# Swapping side chains in a minibinder against a MarR family regulator

The target was a DNA-binding MarR family transcriptional regulator from Pseudomonadota.

Target sequence: MSSPLCKQDFEYLADFRYRLRQFLRFSEELAQSHGITPLQYQLLLQVQGYPGRDWATVAELAERLQSHHHSVVGLINRCESQQLLRKAPGRNDGRQVEISLLPKGLELVEKLAQAHRDELLLLKDLANSPSPDLLLNIQQALKTGN

Starting binder: QLSAESFKNFPPGSPEYQALIALDKMLDKFIEKLRAREEAGDGEGSEEADKEIREMFEKIVEFQKKVLDMMYKAFSQ

Modelled complex:
Amino acid sequence: MSSPLCKQDFEYLADFRYRLRQFLRFSEELAQSHGITPLQYQLLLQVQGYPGRDWATVAELAERLQSHHHSVVGLINRCESQQLLRKAPGRNDGRQVEISLLPKGLELVEKLAQAHRDELLLLKDLANSPSPDLLLNIQQALKTGN
Amino acid sequence: QLSAESFKNFPPGSPEYQALIALDKMLDKFIEKLRAREEAGDGEGSEEADKEIREMFEKIVEFQKKVLDMMYKAFSQ
Repeated sequence: MSSPLCKQDFEYLADFRYRLRQFLRFSEELAQSHGITPLQYQLLLQVQGYPGRDWATVAELAERLQSHHHSVVGLINRCESQQLLRKAPGRNDGRQVEISLLPKGLELVEKLAQAHRDELLLLKDLANSPSPDLLLNIQQALKTGN
Repeated sequence: QLSAESFKNFPPGSPEYQALIALDKMLDKFIEKLRAREEAGDGEGSEEADKEIREMFEKIVEFQKKVLDMMYKAFSQ
């Protein structure tokens, strides 16, 4: 009983790293196939997902993205030029800018969010089951494929 | 390697970016420690090495769950 870890636990950790890399490439390719960058997708998602509203201010989006204000302004301008969102003067303070999705942006977010959910649920199941028994079962299922 | 791919998905200062870098480093260190332990075999100091490996593994597993939760929120919510 020298260690609670077996060789299959080591293999599981390496496979997780490999699959996470695959997911990140999937996400990049998915965004690019729809003519946007991954960061543009993140911005659009934060507008659609903003609590209690279907719009947000630039400052609120900068906080949600954990990014500098001027970087978020640039990202917004790029999305606006692609007709994914619109700017409007603030209803409560005309010096603020309200950001909301246009129909094209909303459709894109809904489609991409679902594709990401489907892909991530598989990864989440693997990460929540680091058991050697699970690794053996997966290896047996994949045995003929490898 | 994860850090290179994360530049396109996350701003450099974001917690997602930093978490991916940290995970890469943890896994690299763990893999090297495990290889060194297998090469050394049982002997003087092997109990301490096995304990350290066990602790690294548990920390990595817990951190991986946090990374996946971050990814789920960042890409689907």

All structures and outcomes below were computed, and none was confirmed by experiment.

## V to M at position 61, Q to L at position 64

The binder's V61 had no consistent contact with the target, while Q64 lay against target F16. Swapping both gave a large predicted loss, with no reliable placement of the binder. Position 64 may need its polar amide, or methionine may have crowded the helix.

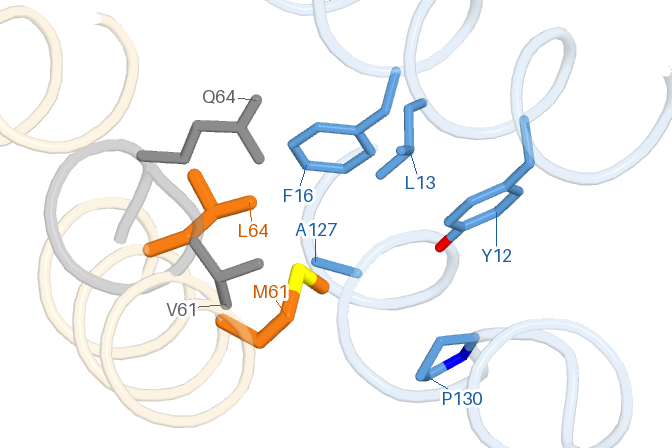
Q to L at position 64 and V to M at position 61 near target Y12, L13 and F16, with old side chains gray, new ones orange and target residues blue. Dashes in these pictures mark polar contacts in a single prediction; the text follows the consensus of the predictions, so the two can differ.

## I to K at position 53, S to Q at position 76

I53 rested on target L5, and S76 touched target R117 and made a backbone hydrogen bond to it. The variant scored far below the incumbent, still the starting design, and its position on the target was uncertain. A charged lysine is a poor partner for leucine, though the longer glutamine could also have contributed.

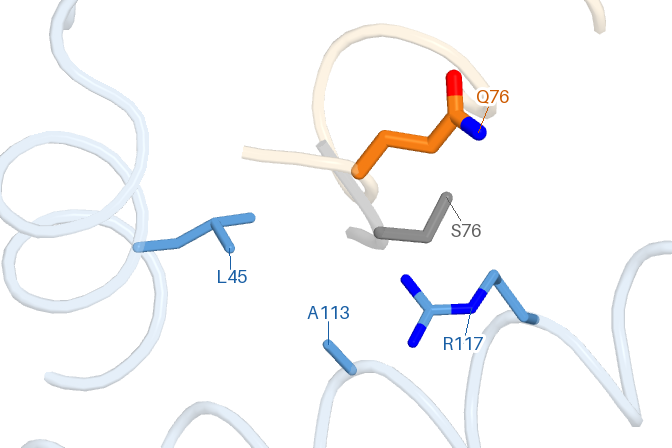
S to Q at position 76, overlaid on the earlier pose, with target L45, A113 and R117.

## N to D at position 9, F to W at position 75

N9 touched target P38. F75 sat among target F23, L24, S27 and H116, with a backbone hydrogen bond to Y41. Computed binding went down.

W75 kept most of those contacts, trading target L24 for L120. D9 still touched P38 but brought a negative charge near target E28, and the binder's K8 lost its salt bridge to that glutamate. Repulsion was a plausible cause, as was tryptophan's bulk, and new contacts from binder Q1, F7 and P11 did not compensate.

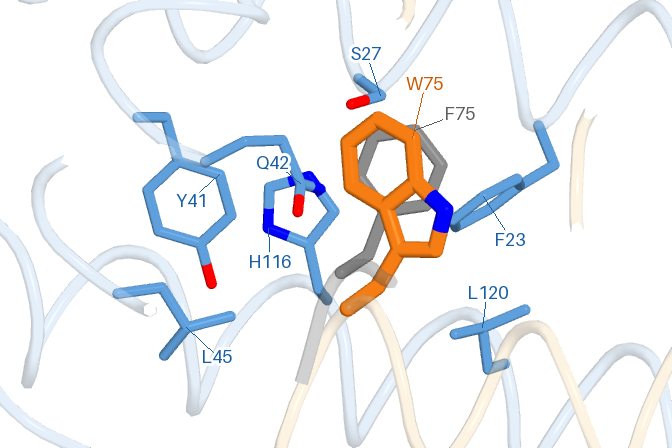
F to W at position 75, with target F23, S27, Y41, H116 and L120.

## P to L at position 15, D to N at position 50

P15 contacted target Q66, and D50 only grazed target S2. The predicted loss was large, and no dependable complex emerged. Such modest contacts did not explain it, although proline near the start of the second helix may have helped shape the binder.

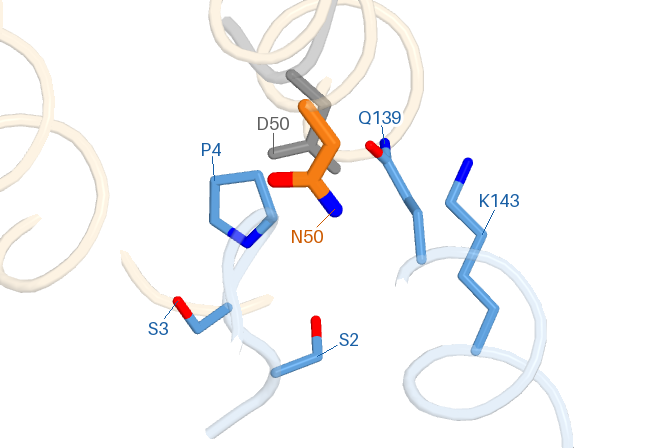
D to N at position 50, with target S2, S3 and P4.

## F to M at position 30, F to A at position 75

F30 covered target L5 and L13, while F75 occupied the site around target F23 and H116. Computed binding fell sharply, and the binder could not be placed with confidence. Alanine probably left that site underfilled, but an aromatic ring was removed from the other patch at the same time.

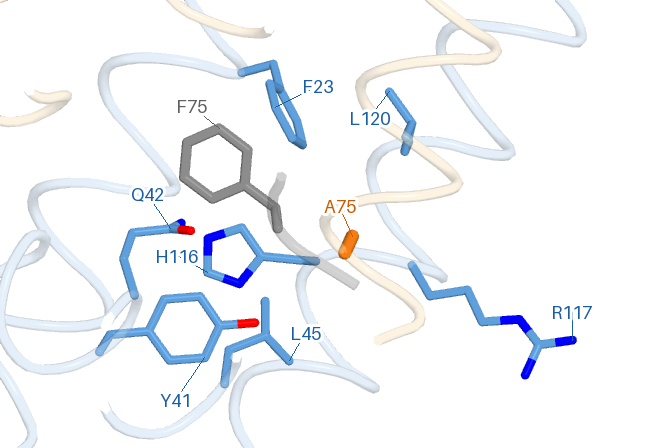
F to A at position 75, with target F23, Y41, Q42 and H116.

## P to V at position 15, L to N at position 20

P15 met target Q66, and the binder's L20 brushed the target's L20 and L24. This pair scored far below the incumbent, without a trustworthy pose. Both replacements of P15 had now accompanied large losses, hinting at a role for proline. Asparagine, being polar and a weak helix former, was also a questionable neighbor for leucines.

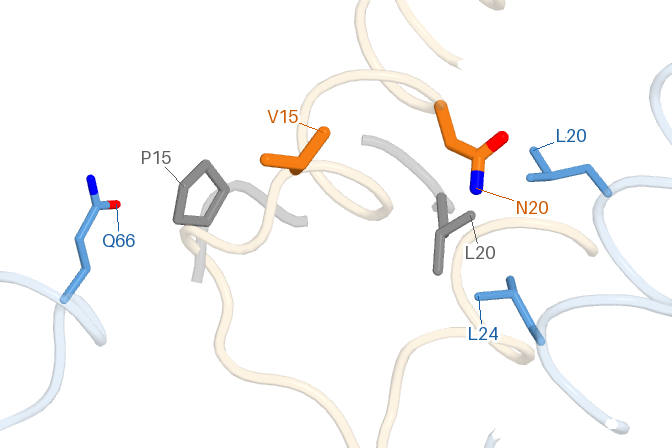
L to N at position 20 and P to V at position 15, with target L20, L24 and Q66.

## D to S at position 50, F to N at position 57

D50 was barely in reach of target S2, whereas F57 spanned target L5, D9 and L13. The result was a large predicted loss and an unresolved binding position. Removing a broad nonpolar face from those leucines seemed the likelier cause, although both variants lacking D50 had fared badly.

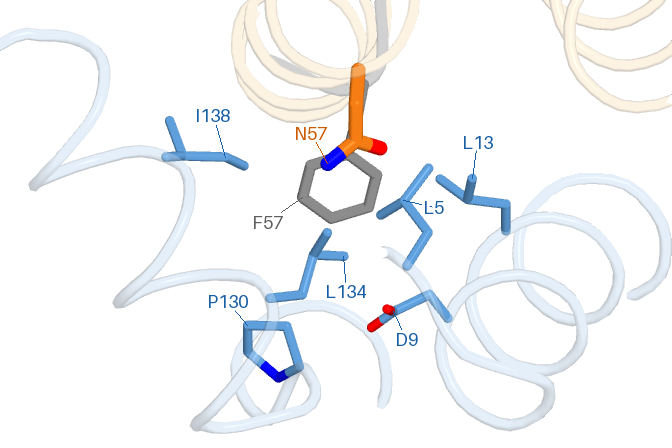
F to N at position 57, with target L5, D9 and L13.

## Y to E at position 72, S to V at position 76

Y72 lay against target R117 and L120, and S76 touched R117 and hydrogen-bonded to it through the backbone. Computed binding went up, and this variant became the incumbent.

E72 kept the L120 contact and formed a salt bridge with target K124. V76 no longer made the hydrogen bond but nestled against target H116 and R117. Glutamate can offer methylenes to a leucine and a charge to a lysine, while compact valine may have fitted where glutamine had not. Either swap could have driven the gain.

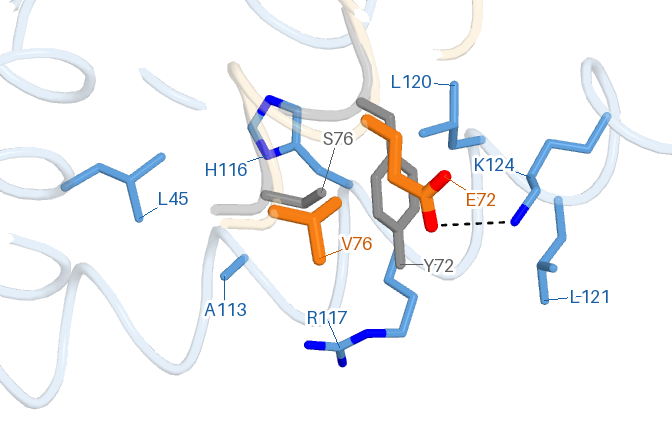
S to V at position 76 and Y to E at position 72, with target H116, R117, L120 and K124.

## L to M at position 34, F to L at position 75

L34 touched target F10. F75 contacted target F23, L24, S27, Q42 and H116, and its backbone bonded to Y41. The predicted gain was large, so both swaps were carried forward into a new incumbent.

M34 only skimmed target L5. L75 held on to F23, Q42, H116 and the hydrogen bond, and now also leaned on Y41. Elsewhere, binder N9 gained packing and a hydrogen bond to the backbone of target L24, and binder R54 bonded to the backbone of target S3. Given the alanine and tryptophan variants, a medium-sized hydrophobe at 75 may have let the binder seat better, though its effect was never isolated.

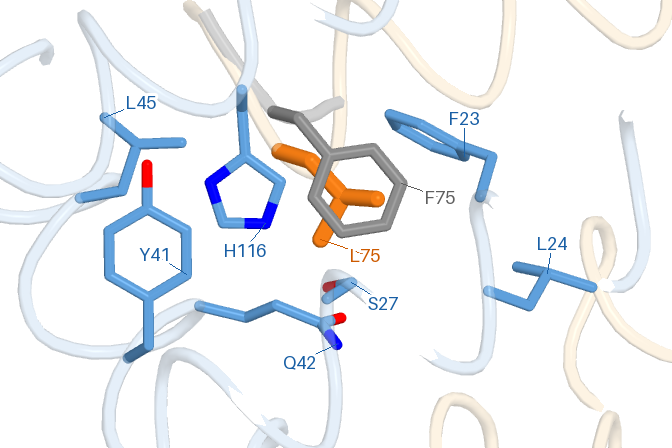
F to L at position 75, with target F23, L24, S27, Y41, Q42 and H116.

## F to I at position 10, S to T at position 46

The binder's F10, in a loop, lay on target Q42, and S46 had no regular partner on the target. Computed binding dropped steeply, leaving the pose in doubt. A flat ring can stack against a glutamine amide in a way that branched isoleucine cannot, which made position 10 the stronger suspect.

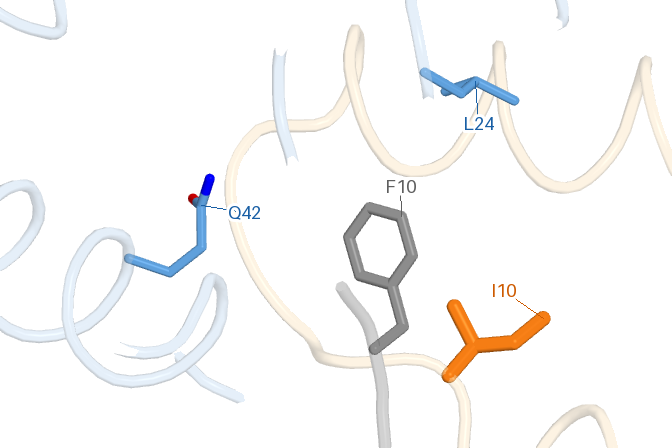
F to I at position 10, with target L24 and Q42.

## F to L at position 10, L to F at position 68

Binder F10 covered target Q42, and L68 fitted among target F16, L123 and K124. The variant scored far below the incumbent and had no convincing pose. The loop had again lost its ring, and phenylalanine may also have been too bulky at 68.

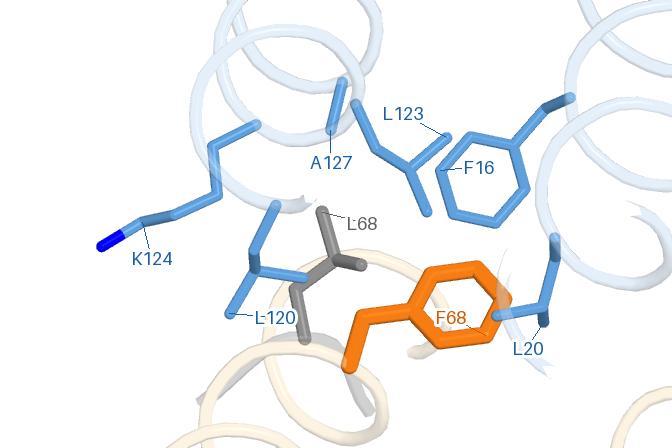
L to F at position 68, overlaid on the earlier pose, with target F16, L123 and K124.

## F to W at position 10, K to R at position 65

Binder F10 rested on target Q42, while K65 made only glancing contact with target A127 and N128. There was a predicted loss, milder than in the previous two variants.

W10 still lay on Q42, and R65 remained peripheral. However, binder N9 lost its packing and hydrogen bond at target L24 and its backbone bond to Q42, touching P38 instead. The larger ring apparently preserved the Q42 contact at the cost of displacing its neighbor.

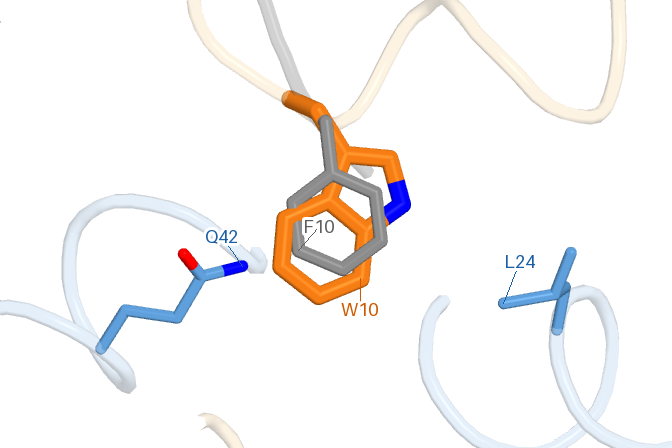
F to W at position 10, with target L24 and Q42.

## P to L at position 11, L to K at position 68

P11 touched target L39, and L68 sat against target F16, L123 and K124. Computed binding went down by a wide margin, and no credible arrangement was found. Lysine put a positive charge into a mostly nonpolar site beside K124, and losing proline may have loosened the loop.

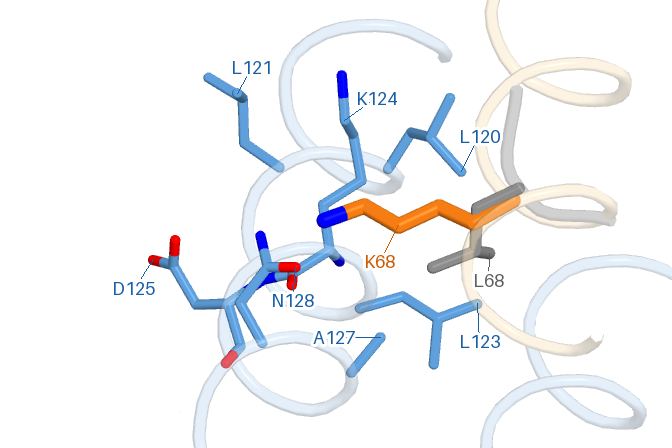
L to K at position 68, overlaid on the earlier pose, with target L120, L123 and K124.

## F to I at position 10, Q to H at position 64

Binder F10 contacted target Q42. In this incumbent, Q64 hydrogen-bonded to target Y12 as well as touching F16. A large predicted loss followed, with the binder's placement uncertain. Histidine may not have matched glutamine's reach, but isoleucine at 10 had already featured in a similar loss, so little could be concluded about 64.

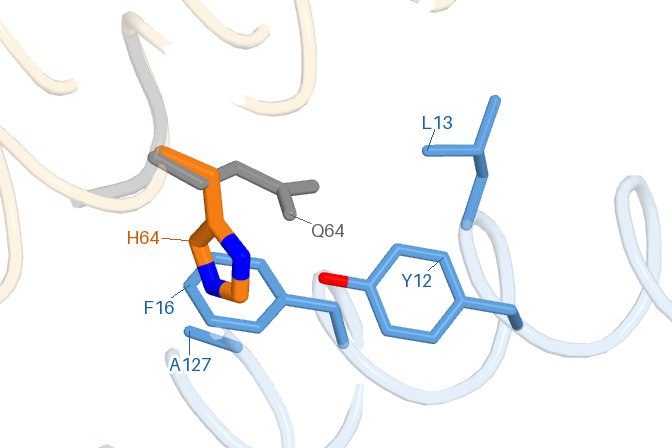
Q to H at position 64, overlaid on the earlier pose, with target Y12, L13 and F16.

## E to D at position 5, E to D at position 72

E5 had no lasting target contact in the incumbent, while E72 touched target L120 and paired with K124. This variant scored far below the incumbent.

The binder adopted a different pose. D5 still had no steady partner, and D72 kept the salt bridge but lost L120. Charge alone therefore seemed insufficient: glutamate's extra methylene may matter for packing, and aspartate is also less favorable in helices.

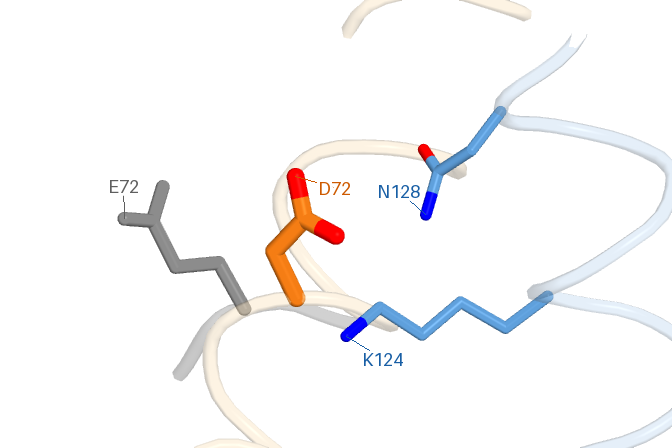
E to D at position 72, with the old binder overlaid on the new pose and target K124 and N128.

## I to A at position 53, L to T at position 68

I53 leaned on target L5, and L68 on target F16, L123 and K124. Shrinking both brought a large predicted loss and no reliable pose, probably by removing nonpolar surface at separate patches. Every replacement at either position had accompanied a large loss, though always alongside another swap.

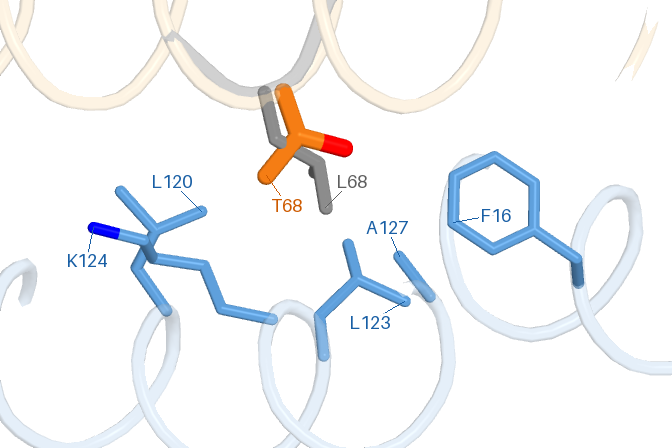
L to T at position 68, overlaid on the earlier pose, with target F16, L123 and K124.

## L to Y at position 2, N to M at position 9

L2 touched target R21. N9 packed against target L24, hydrogen-bonded to its backbone and made a backbone bond to Q42. Computed binding was essentially unchanged, and the incumbent stayed.

Y2 hardly reached R21. M9 gave up the hydrogen bond to L24 but kept the one to Q42 and spread across target L24, S27 and P38, while binder K65 settled onto target A127. Extra packing may have offset what was lost.

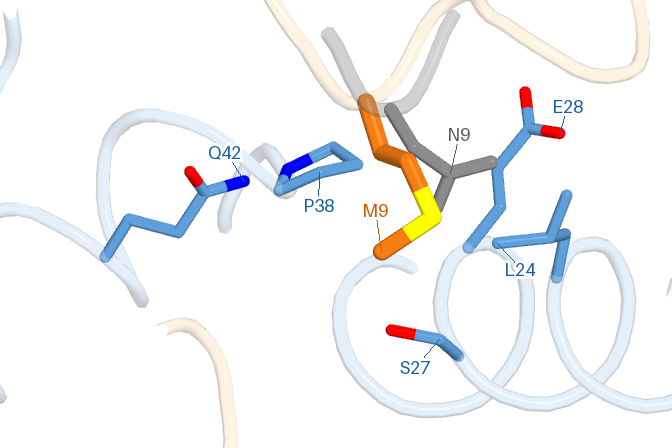
N to M at position 9, with target L24, S27, P38 and Q42.

## What this target wants from a binder

The best design carried L to M at position 34, Y to E at position 72, F to L at position 75 and S to V at position 76. It scored far above the starting binder, with a confidently predicted interface.

Final binder: QLSAESFKNFPPGSPEYQALIALDKMLDKFIEKMRAREEAGDGEGSEEADKEIREMFEKIVEFQKKVLDMMEKALVQ

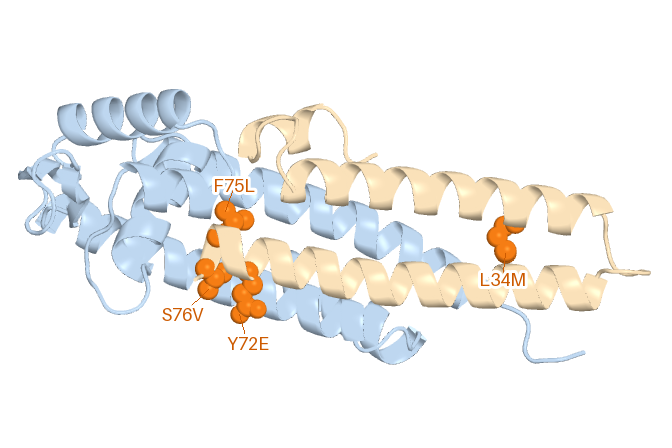
The final complex, with the target pale blue, the binder pale orange and side chains that differ from the start as orange spheres.

Because swaps came in pairs, the preferences at individual positions were inferences. The predictions favored nonpolar cover for target L5 and L13, supplied by binder F30, I53 and F57. Along the binder's last helix, they favored glutamine at 64 beside target Y12 and F16, leucine at 68 against F16 and L123, and glutamate at 72 reaching both L120 and K124. Leucine at 75 suited the site formed by target F23, Y41, Q42 and H116, with valine at 76 against H116 and R117.

Nearer the binder's N-terminus, they favored phenylalanine at 10 over target Q42, keeping the prolines at 11 and 15, and a neutral asparagine or methionine at 9. Binder D24 and D28 formed salt bridges with target R17, but were never varied.

The predictions argued against shrinking or charging the hydrophobic anchors, enlarging 10, 68 or 75, placing an acid near target E28, and shortening E72, even when its salt bridge survived.